The surface this nanobody covers is made mostly of two helices, plus a short loop and the start of a strand. It belongs to an IS200/IS605 family transposase from the Bacteroidota/Chlorobiota group, and it mixes hydrophobic side chains with polar and charged ones.

The target sequence, possibly one domain of the protein: MKCHLIFCIKYRRKILYGKFDDDIKTIFQSVADNSDFDIDIMETDKDHVHFLISYPPNLSVTSIVRKLKQESTIFAWKFHSYTLKQYFWKKRTLWSDGYFVCSIGEANPNTVREYIRNQG

The starting nanobody: QVQLVESGGGVVQTGDSLMLSCTVSGHLFEYLSAGWFRQTPRKQREFVAAIDPSGSTTIYGNSVKGRFTVSRDNAKNMVYLRMNSLKPEDTAVYFCAVQLNLSVLIRGGRKLRYWGQGTQVTVSS

This is the structural model for those sequences.
């Protein structure tokens, strides 16, 4: 099965660039390597990440999202705590709650833009 | 992103030694576990060796234990596999991999995201 998956940095902080962006992508790939799903495409754009995911029918999208968010938050804070404290001083957070998901070929550009705009 | 390039393969005789190298790009290497796998045309990819980020923990597949040594140089972003007492059964394409969790490498569990062309090792009788 395949889906588009998008989630955003909490408060729409534009931190997905340079060294942090490279490291977050490495972390996501390592998570997928330890999982029953594959990341076919991964693209970042300052404050959000877009995945194309391939996964078996017995694996829920909710579990994929949980794993990607939880593991990336742990390792991002381990490697980049100084940078992240500038943006998230109260709690060790990274991603907004929720996510956007749709089937292959059913992504509506307006729906995707509305999801991204409402994050913040 | 992480890119891995294996090198050092070749044709050797039974009983010879050989050292493989793997260059790992990026600045997370010091936090990643690294490992070696090998594949022949008729078999599934086999776990060979793994090493934790500090170099203090090493694990070997049963078929190579006592003959092969995995090591790393974090300053050079390099992983090494020294292969001693080579046998015809060691003939394979050797791949390196990195992973946040050493246990993933030990289990040989999931497919590697980046495995370049690998490096061929051929051991003649």
């Amino acid at each position: 099965m395949k889906c588009h998956l998008i989630f955003c940095i909490k408060y729409r902080r534009k931190i997905l660039y340079g060294k942090f962006d490279d490291d977050i992508k490495t972390i996501f790939q390592s998570v997928a390597d330890n999982s029953d799903f594959d990341i076919d495409i991964m693209e970042t754009d300052k404050d959000h990440v877009h995945f194309l995911i391939s996964y078996p029918p017995n694996l829920s999208v909710t579990s994929i999202v949980r794993k990607l968010k939880q593991e990336s938050t742990i390792f991002a804070w381990k490697f980049h705590s100084y940078t992240l404290k500038q943006y998230f001083w109260k709690k060790r957070t990274l991603w907004s709650d929720g996510y956007f998901v749709c089937s292959i070929g059913e992504a509506n550009p307006n729906t995707v833009r509305e999801y991204i705009r409402n994050q913040g | 992103q992480v890119q891995l390039v294996e090198s050092g393969g070749g044709v050797v005789q039974t009983g010879d030694s050989l050292m493989l190298s793997c260059t790992v790009s990026g600045h997370l290497f010091e936090y990643l576990s690294a490992g070696w796998f090998r594949q022949t045309p008729r078999k599934q990819r086999e776990f060979v060796a793994a090493i934790d980020p500090s170099g203090s923990t090493t694990i070997y597949g049963n078929s190579v234990k006592g003959r092969f040594t995995v090591s790393r140089d974090n300053a050079k972003n390099m992983v090494y596999l020294r292969m001693n007492s080579l046998k015809p059964e060691d003939t394979a394409v050797y791949f390196c991999a990195v992973q946040l969790n050493l246990s993933v490498l030990i289990r040989g569990g999931r497919k590697l995201r980046y495995w370049g062309q690998g490096t061929q090792v051929t051991v003649s009788s």

Residues are numbered sequentially along each chain, without antibody numbering. Every structure and effect on binding below is a model's prediction, a plausible guess that has not been measured. Each design is built on the running best, initially the starting nanobody, and compared with it.

## Design 1: V104A

Val104, in the binder's CDR3, rests against the target's Asn34. Introduced into the binder, V104A lowers the predicted affinity, so valine stays. The variant has no reliable pose. Alanine lacks two of valine's carbons and may be too short to maintain the contact.

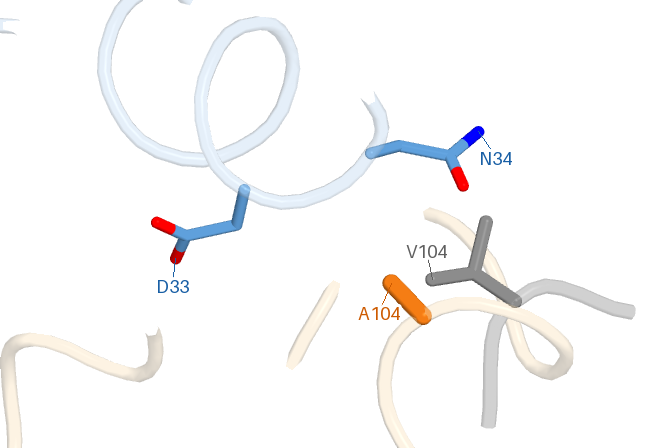
V104A near the target's Asp33 and Asn34, with the old side chain in gray, the new one in orange and target residues in blue. Dashes in these pictures mark polar contacts in a single prediction; the discussion ignores those that don't recur across predictions.

## Design 2: L112P

Leu112 of CDR3 only grazes the target's Asp33. Checked in silico, L112P looks like a downgrade and is dropped. The model cannot place this binder with confidence. With so little contact to lose, the likelier cause is the backbone: proline restricts its angles and removes an amide hydrogen.

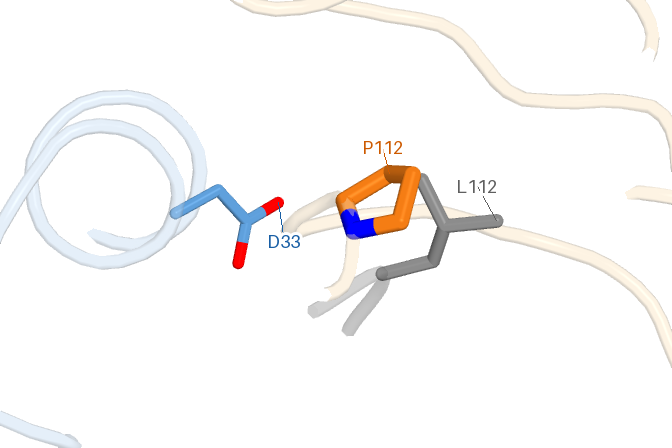
L112P laid onto the earlier design's pose, beside the target's Asp33.

## Design 3: L100Y

Leu100 of CDR3 nestles among the target's Ile27, Ser30, Phe75 and Phe79, and its backbone hydrogen-bonds to Ser30. Should L100Y be adopted, the target is expected to be held more weakly, so leucine remains. No dependable pose emerges. Tyrosine's long, flat ring and polar tip may fit this largely hydrophobic patch poorly.

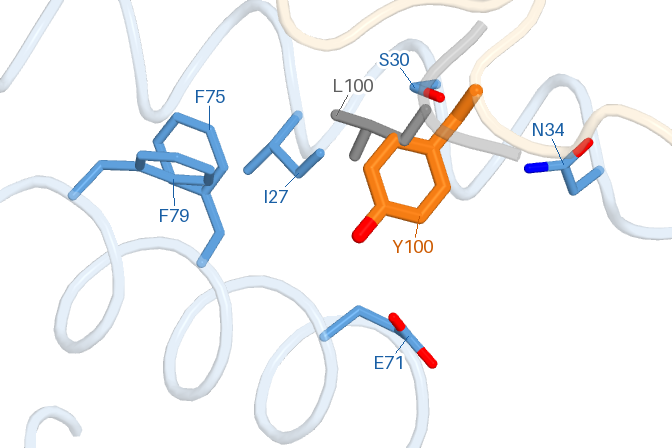
L100Y among the target's Ile27, Ser30, Phe75 and Phe79.

## Design 4: R113D

The binder's Arg113, also in CDR3, lies against the target's Gln29 and hydrogen-bonds to the backbone of Ile39. The complex bearing R113D is predicted to be looser than with the running best, and the swap is discarded. Its pose is uncertain. Aspartate is short and cannot donate a hydrogen bond to a backbone carbonyl, and its negative charge is probably unwelcome near the target's aspartates.

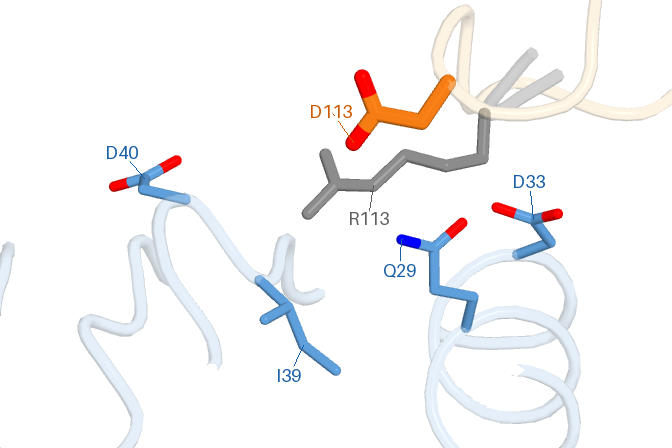
R113D laid onto the earlier design's pose, near the target's Gln29, Asp33, Ile39 and Asp40.

## Design 5: L100T

This swap returns to the binder's Leu100 and its contacts with the target's Ile27, Ser30, Phe75 and Phe79. L100T gives a compromised affinity in the model and is left behind. There is no trustworthy pose to inspect. Threonine is smaller than leucine and tyrosine larger, but both bring a hydroxyl, so shape and polarity may each matter.

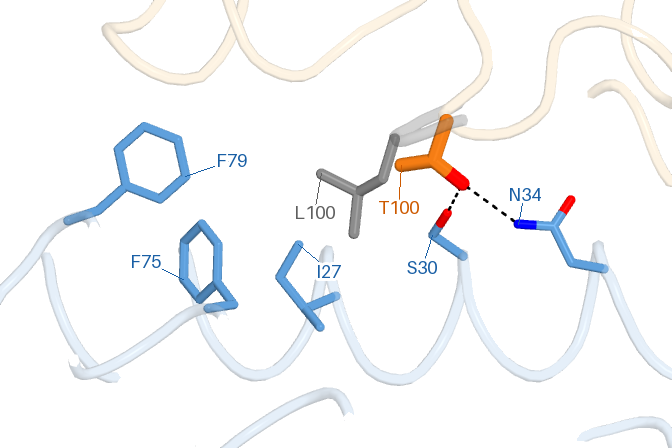
L100T with the target's Ile27, Ser30, Phe75 and Phe79.

## Design 6: Y31R

Tyr31, in the binder's CDR1, leans on the target's Phe79. On the computer, Y31R looks like an upgrade, and it becomes the running best.

Arginine keeps the Phe79 contact. Elsewhere, the binder's Leu32 now meets the target's Thr26, while its His27 loses a hydrogen bond to the target's Asp23. Arginine can lay its long chain or charged tip against an aromatic ring, and a small shift of CDR1 may also help, though the contacts do not settle the reason.

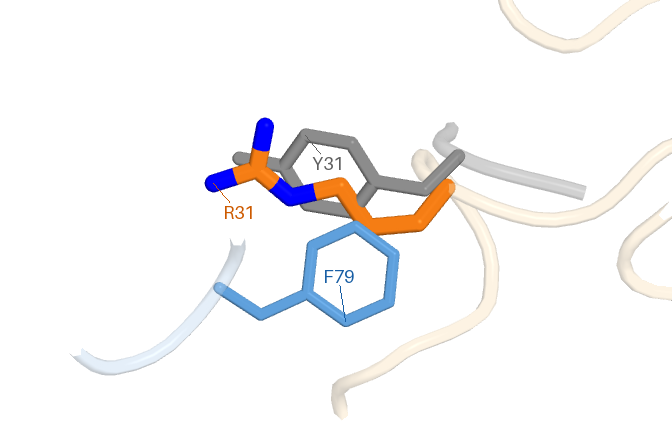
Y31R beside the target's Phe79.

## Design 7: L32I

Leu32 of CDR1 sits against the target's Thr26. With L32I, the binder is expected to hold the target much more weakly, so leucine is retained. The model finds no convincing pose. Isoleucine is the same size but branches closer to the backbone, which could disturb the way CDR1 folds against the helix.

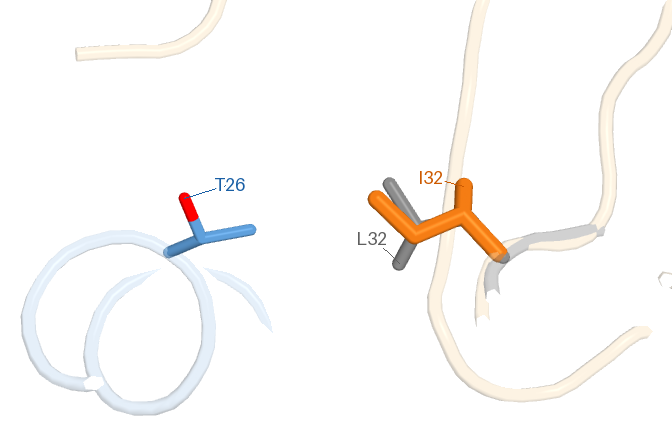
L32I laid onto the earlier design's pose, next to the target's Thr26.

## Design 8: L100H

In the running best, Leu100 still touches the target's Ile27, Ser30, Phe75 and Phe79. The modelled complex with L100H is far looser, and the swap is set aside. Its binding mode is unresolved. Histidine, tyrosine and threonine are all more polar than leucine and differently shaped, which suggests that this patch prefers a nonpolar side chain with a close fit.

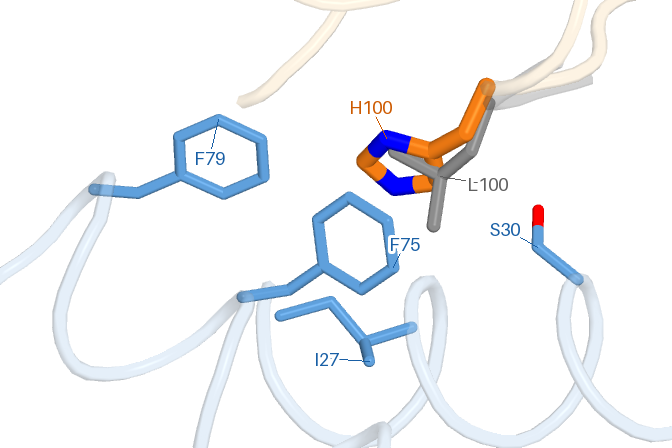
L100H laid onto the earlier design's pose, among the target's Ile27, Ser30, Phe75 and Phe79.

## Design 9: L28V

Leu28 of CDR1 bridges the two target helices, touching Asp23 and Thr26 on one and Phe79 on the other. Introducing L28V sharply reduces the predicted affinity, so the running best stands. The variant cannot be positioned reliably. Valine is hydrophobic too, but being a carbon shorter, it may not span the same space.

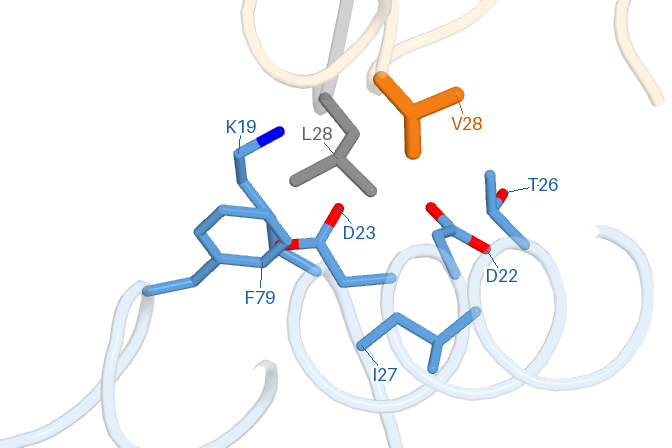
L28V near the target's Asp23, Thr26, Ile27 and Phe79.

## Design 10: H27L

The binder's His27, in CDR1, lies against the target's Lys19. Checked computationally, H27L looks like a large downgrade and is not kept. No clear pose comes out. The nearby target surface is charged, so a polar ring plausibly suits it better than pure hydrocarbon.

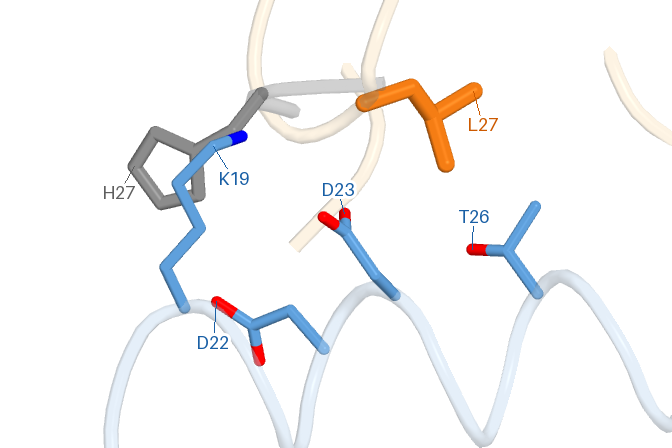
H27L near the target's Lys19, Asp22, Asp23 and Thr26.

## Design 11: R107K

Arg107 of CDR3 hydrogen-bonds to the target's Asn34. With R107K, the target is predicted to be held about equally tightly, and the running best keeps its arginine. Lysine makes no consistent contact, and the binder's Leu32 slips off the target's Thr26. Neither contact appears essential, at least with the positive charge preserved.

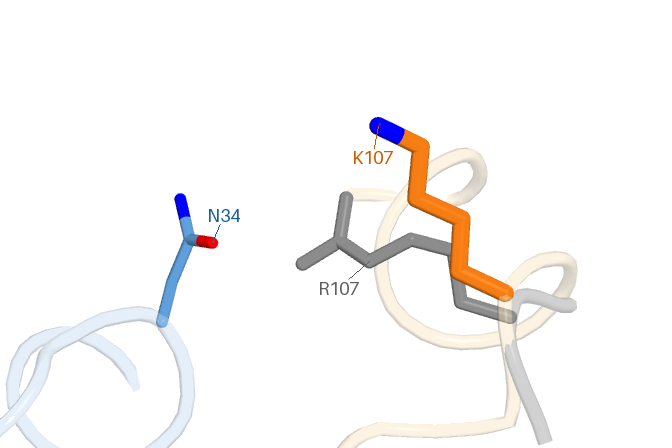
R107K beside the target's Asn34.

## Design 12: Q99N and L105I

Both swaps fall in CDR3. Gln99 touches the target's Ser30 and hydrogen-bonds to its backbone, while Leu105 has no lasting contact with the target. The complex bearing Q99N and L105I is predicted to be tighter, and both swaps enter the running best.

Asn99 still touches Ser30, but its hydrogen bond goes to the target's Asp33. Ile105 remains out of steady contact. The binder's Leu32 and Leu112 lose their contacts with the target's Thr26 and Asp33, respectively. The shorter amide may find a better partner in the carboxylate, or isoleucine may help shape the loop. Neither swap is tested alone, so neither can take the credit.

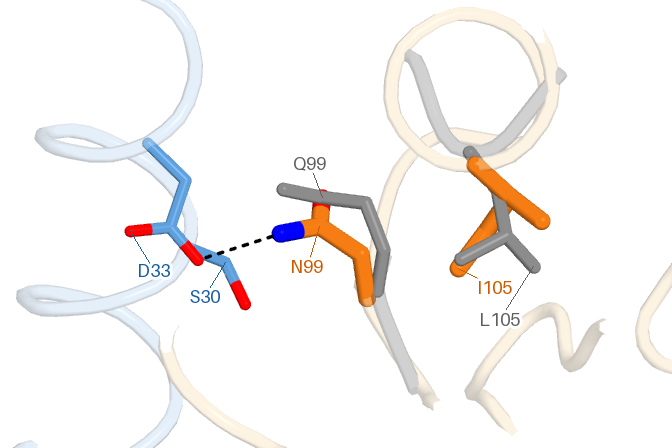
Q99N and L105I, with the target's Ser30 and Asp33.

## Design 13: Y114W

Tyr114 of CDR3 covers the target's Thr26 and Gln29. Introduced into the binder, Y114W gives a much poorer computed affinity, so tyrosine stays.

Tryptophan touches the same two residues, and the binder's His27 even regains contact and a hydrogen bond with the target's Asp23. These contacts do not explain the drop. The larger ring may simply sit awkwardly on the helix.

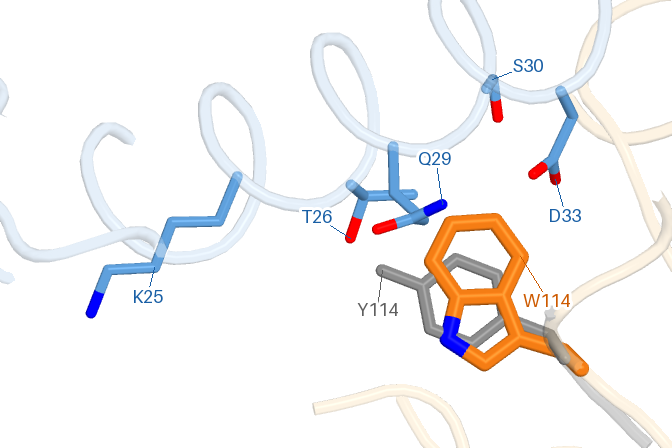
Y114W near the target's Lys25, Thr26, Gln29, Ser30 and Asp33.

## Design 14: N101F

Asn101 of CDR3 only brushes the target's Ser30, Asn34 and Phe75. In silico, N101F looks like an upgrade, and it is carried into the running best.

Phenylalanine packs against all three. The binder's Leu32 also returns to the target's Thr26, and its Val104 reaches the target's Asp33. The ring probably fills space that asparagine leaves open, extending the hydrophobic contact next to the binder's Leu100.

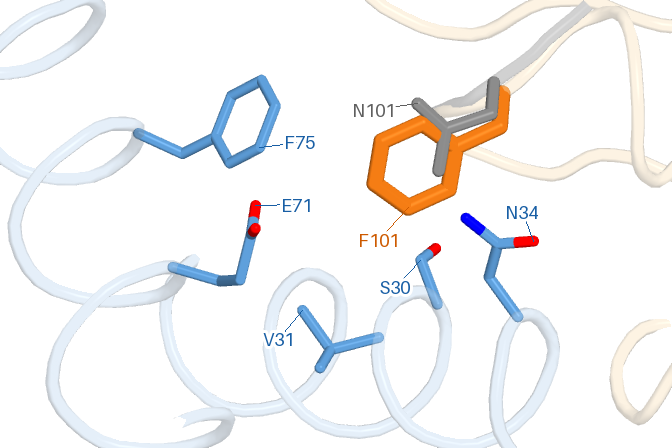
N101F among the target's Ser30, Val31, Asn34, Glu71 and Phe75.

## Design 15: L28W

The binder's Leu28 still spans the target's Asp23, Thr26 and Phe79. Should L28W be adopted, the predicted hold on the target is far weaker, so leucine remains.

Tryptophan keeps those contacts, adds the target's Ile27 and hydrogen-bonds to Asp23. In CDR3, Ser103 gains a hydrogen bond to the target's Asn34, while Arg110 and Arg113 form salt bridges with its Asp38 and Asp33. But the binder's Val2 and Leu32 leave the target's Thr26, and its Asn99 no longer packs against Ser30. The bulky ring may tilt the binder out of a better fit. Together with the valine result, this points to a narrow size preference.

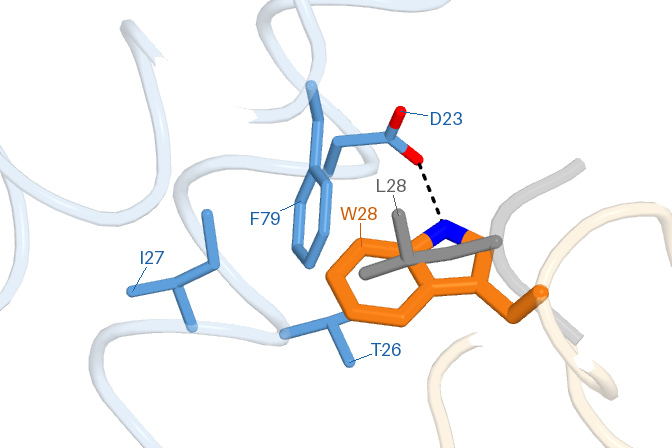
L28W with the target's Asp23, Thr26, Ile27 and Phe79.

## What this target wants

The best design overall is design 14, carrying Y31R, Q99N, L105I and N101F. Its interface is modelled with confidence, and it is predicted to bind far better than the starting nanobody.

Its sequence: QVQLVESGGGVVQTGDSLMLSCTVSGHLFERLSAGWFRQTPRKQREFVAAIDPSGSTTIYGNSVKGRFTVSRDNAKNMVYLRMNSLKPEDTAVYFCAVNLFLSVIIRGGRKLRYWGQGTQVTVSS

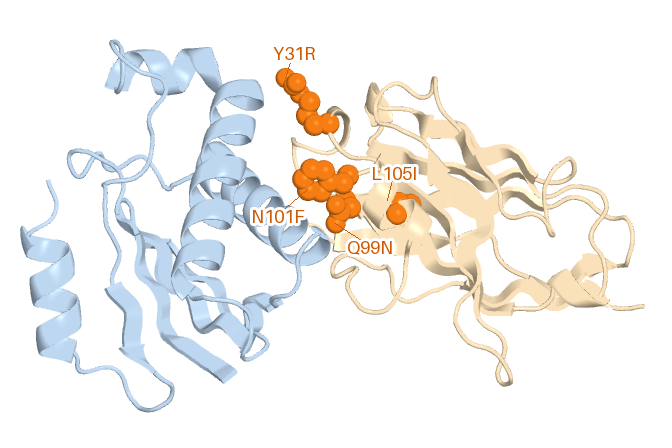
The final complex, with the target in pale blue, the binder in pale orange and the side chains that differ from the start as orange spheres.

The predictions favor close hydrophobic packing where the target's Ile27, Phe75 and Phe79 come together. On the binder, that means leucine at 28 and 100, with phenylalanine at 101 and arginine at 31 alongside. Along the target helix that carries Thr26 and Asn34, they favor keeping the binder's His27, Leu32, Val104 and Tyr114.

At the acidic edge, the models favor hydrogen-bond donors and positive charge. The binder's Asn99, adopted together with Ile105, bonds to the target's Asp33, and its Arg113 reaches the backbone of Ile39. Lys111, never varied, pairs with the target's Asp38 and bonds to the backbone of Ala32, Ser35 and Phe37. Binder position 107 accepts either arginine or lysine.

The predictions argue against polar replacements at binder position 100, a smaller or much larger residue at 28, proline at 112, aspartate at 113 and tryptophan at 114. They also discourage leucine at 27, isoleucine at 32 and alanine at 104. Added bulk seems to pay where the old side chain only just reaches the target, and to cost where it already fits.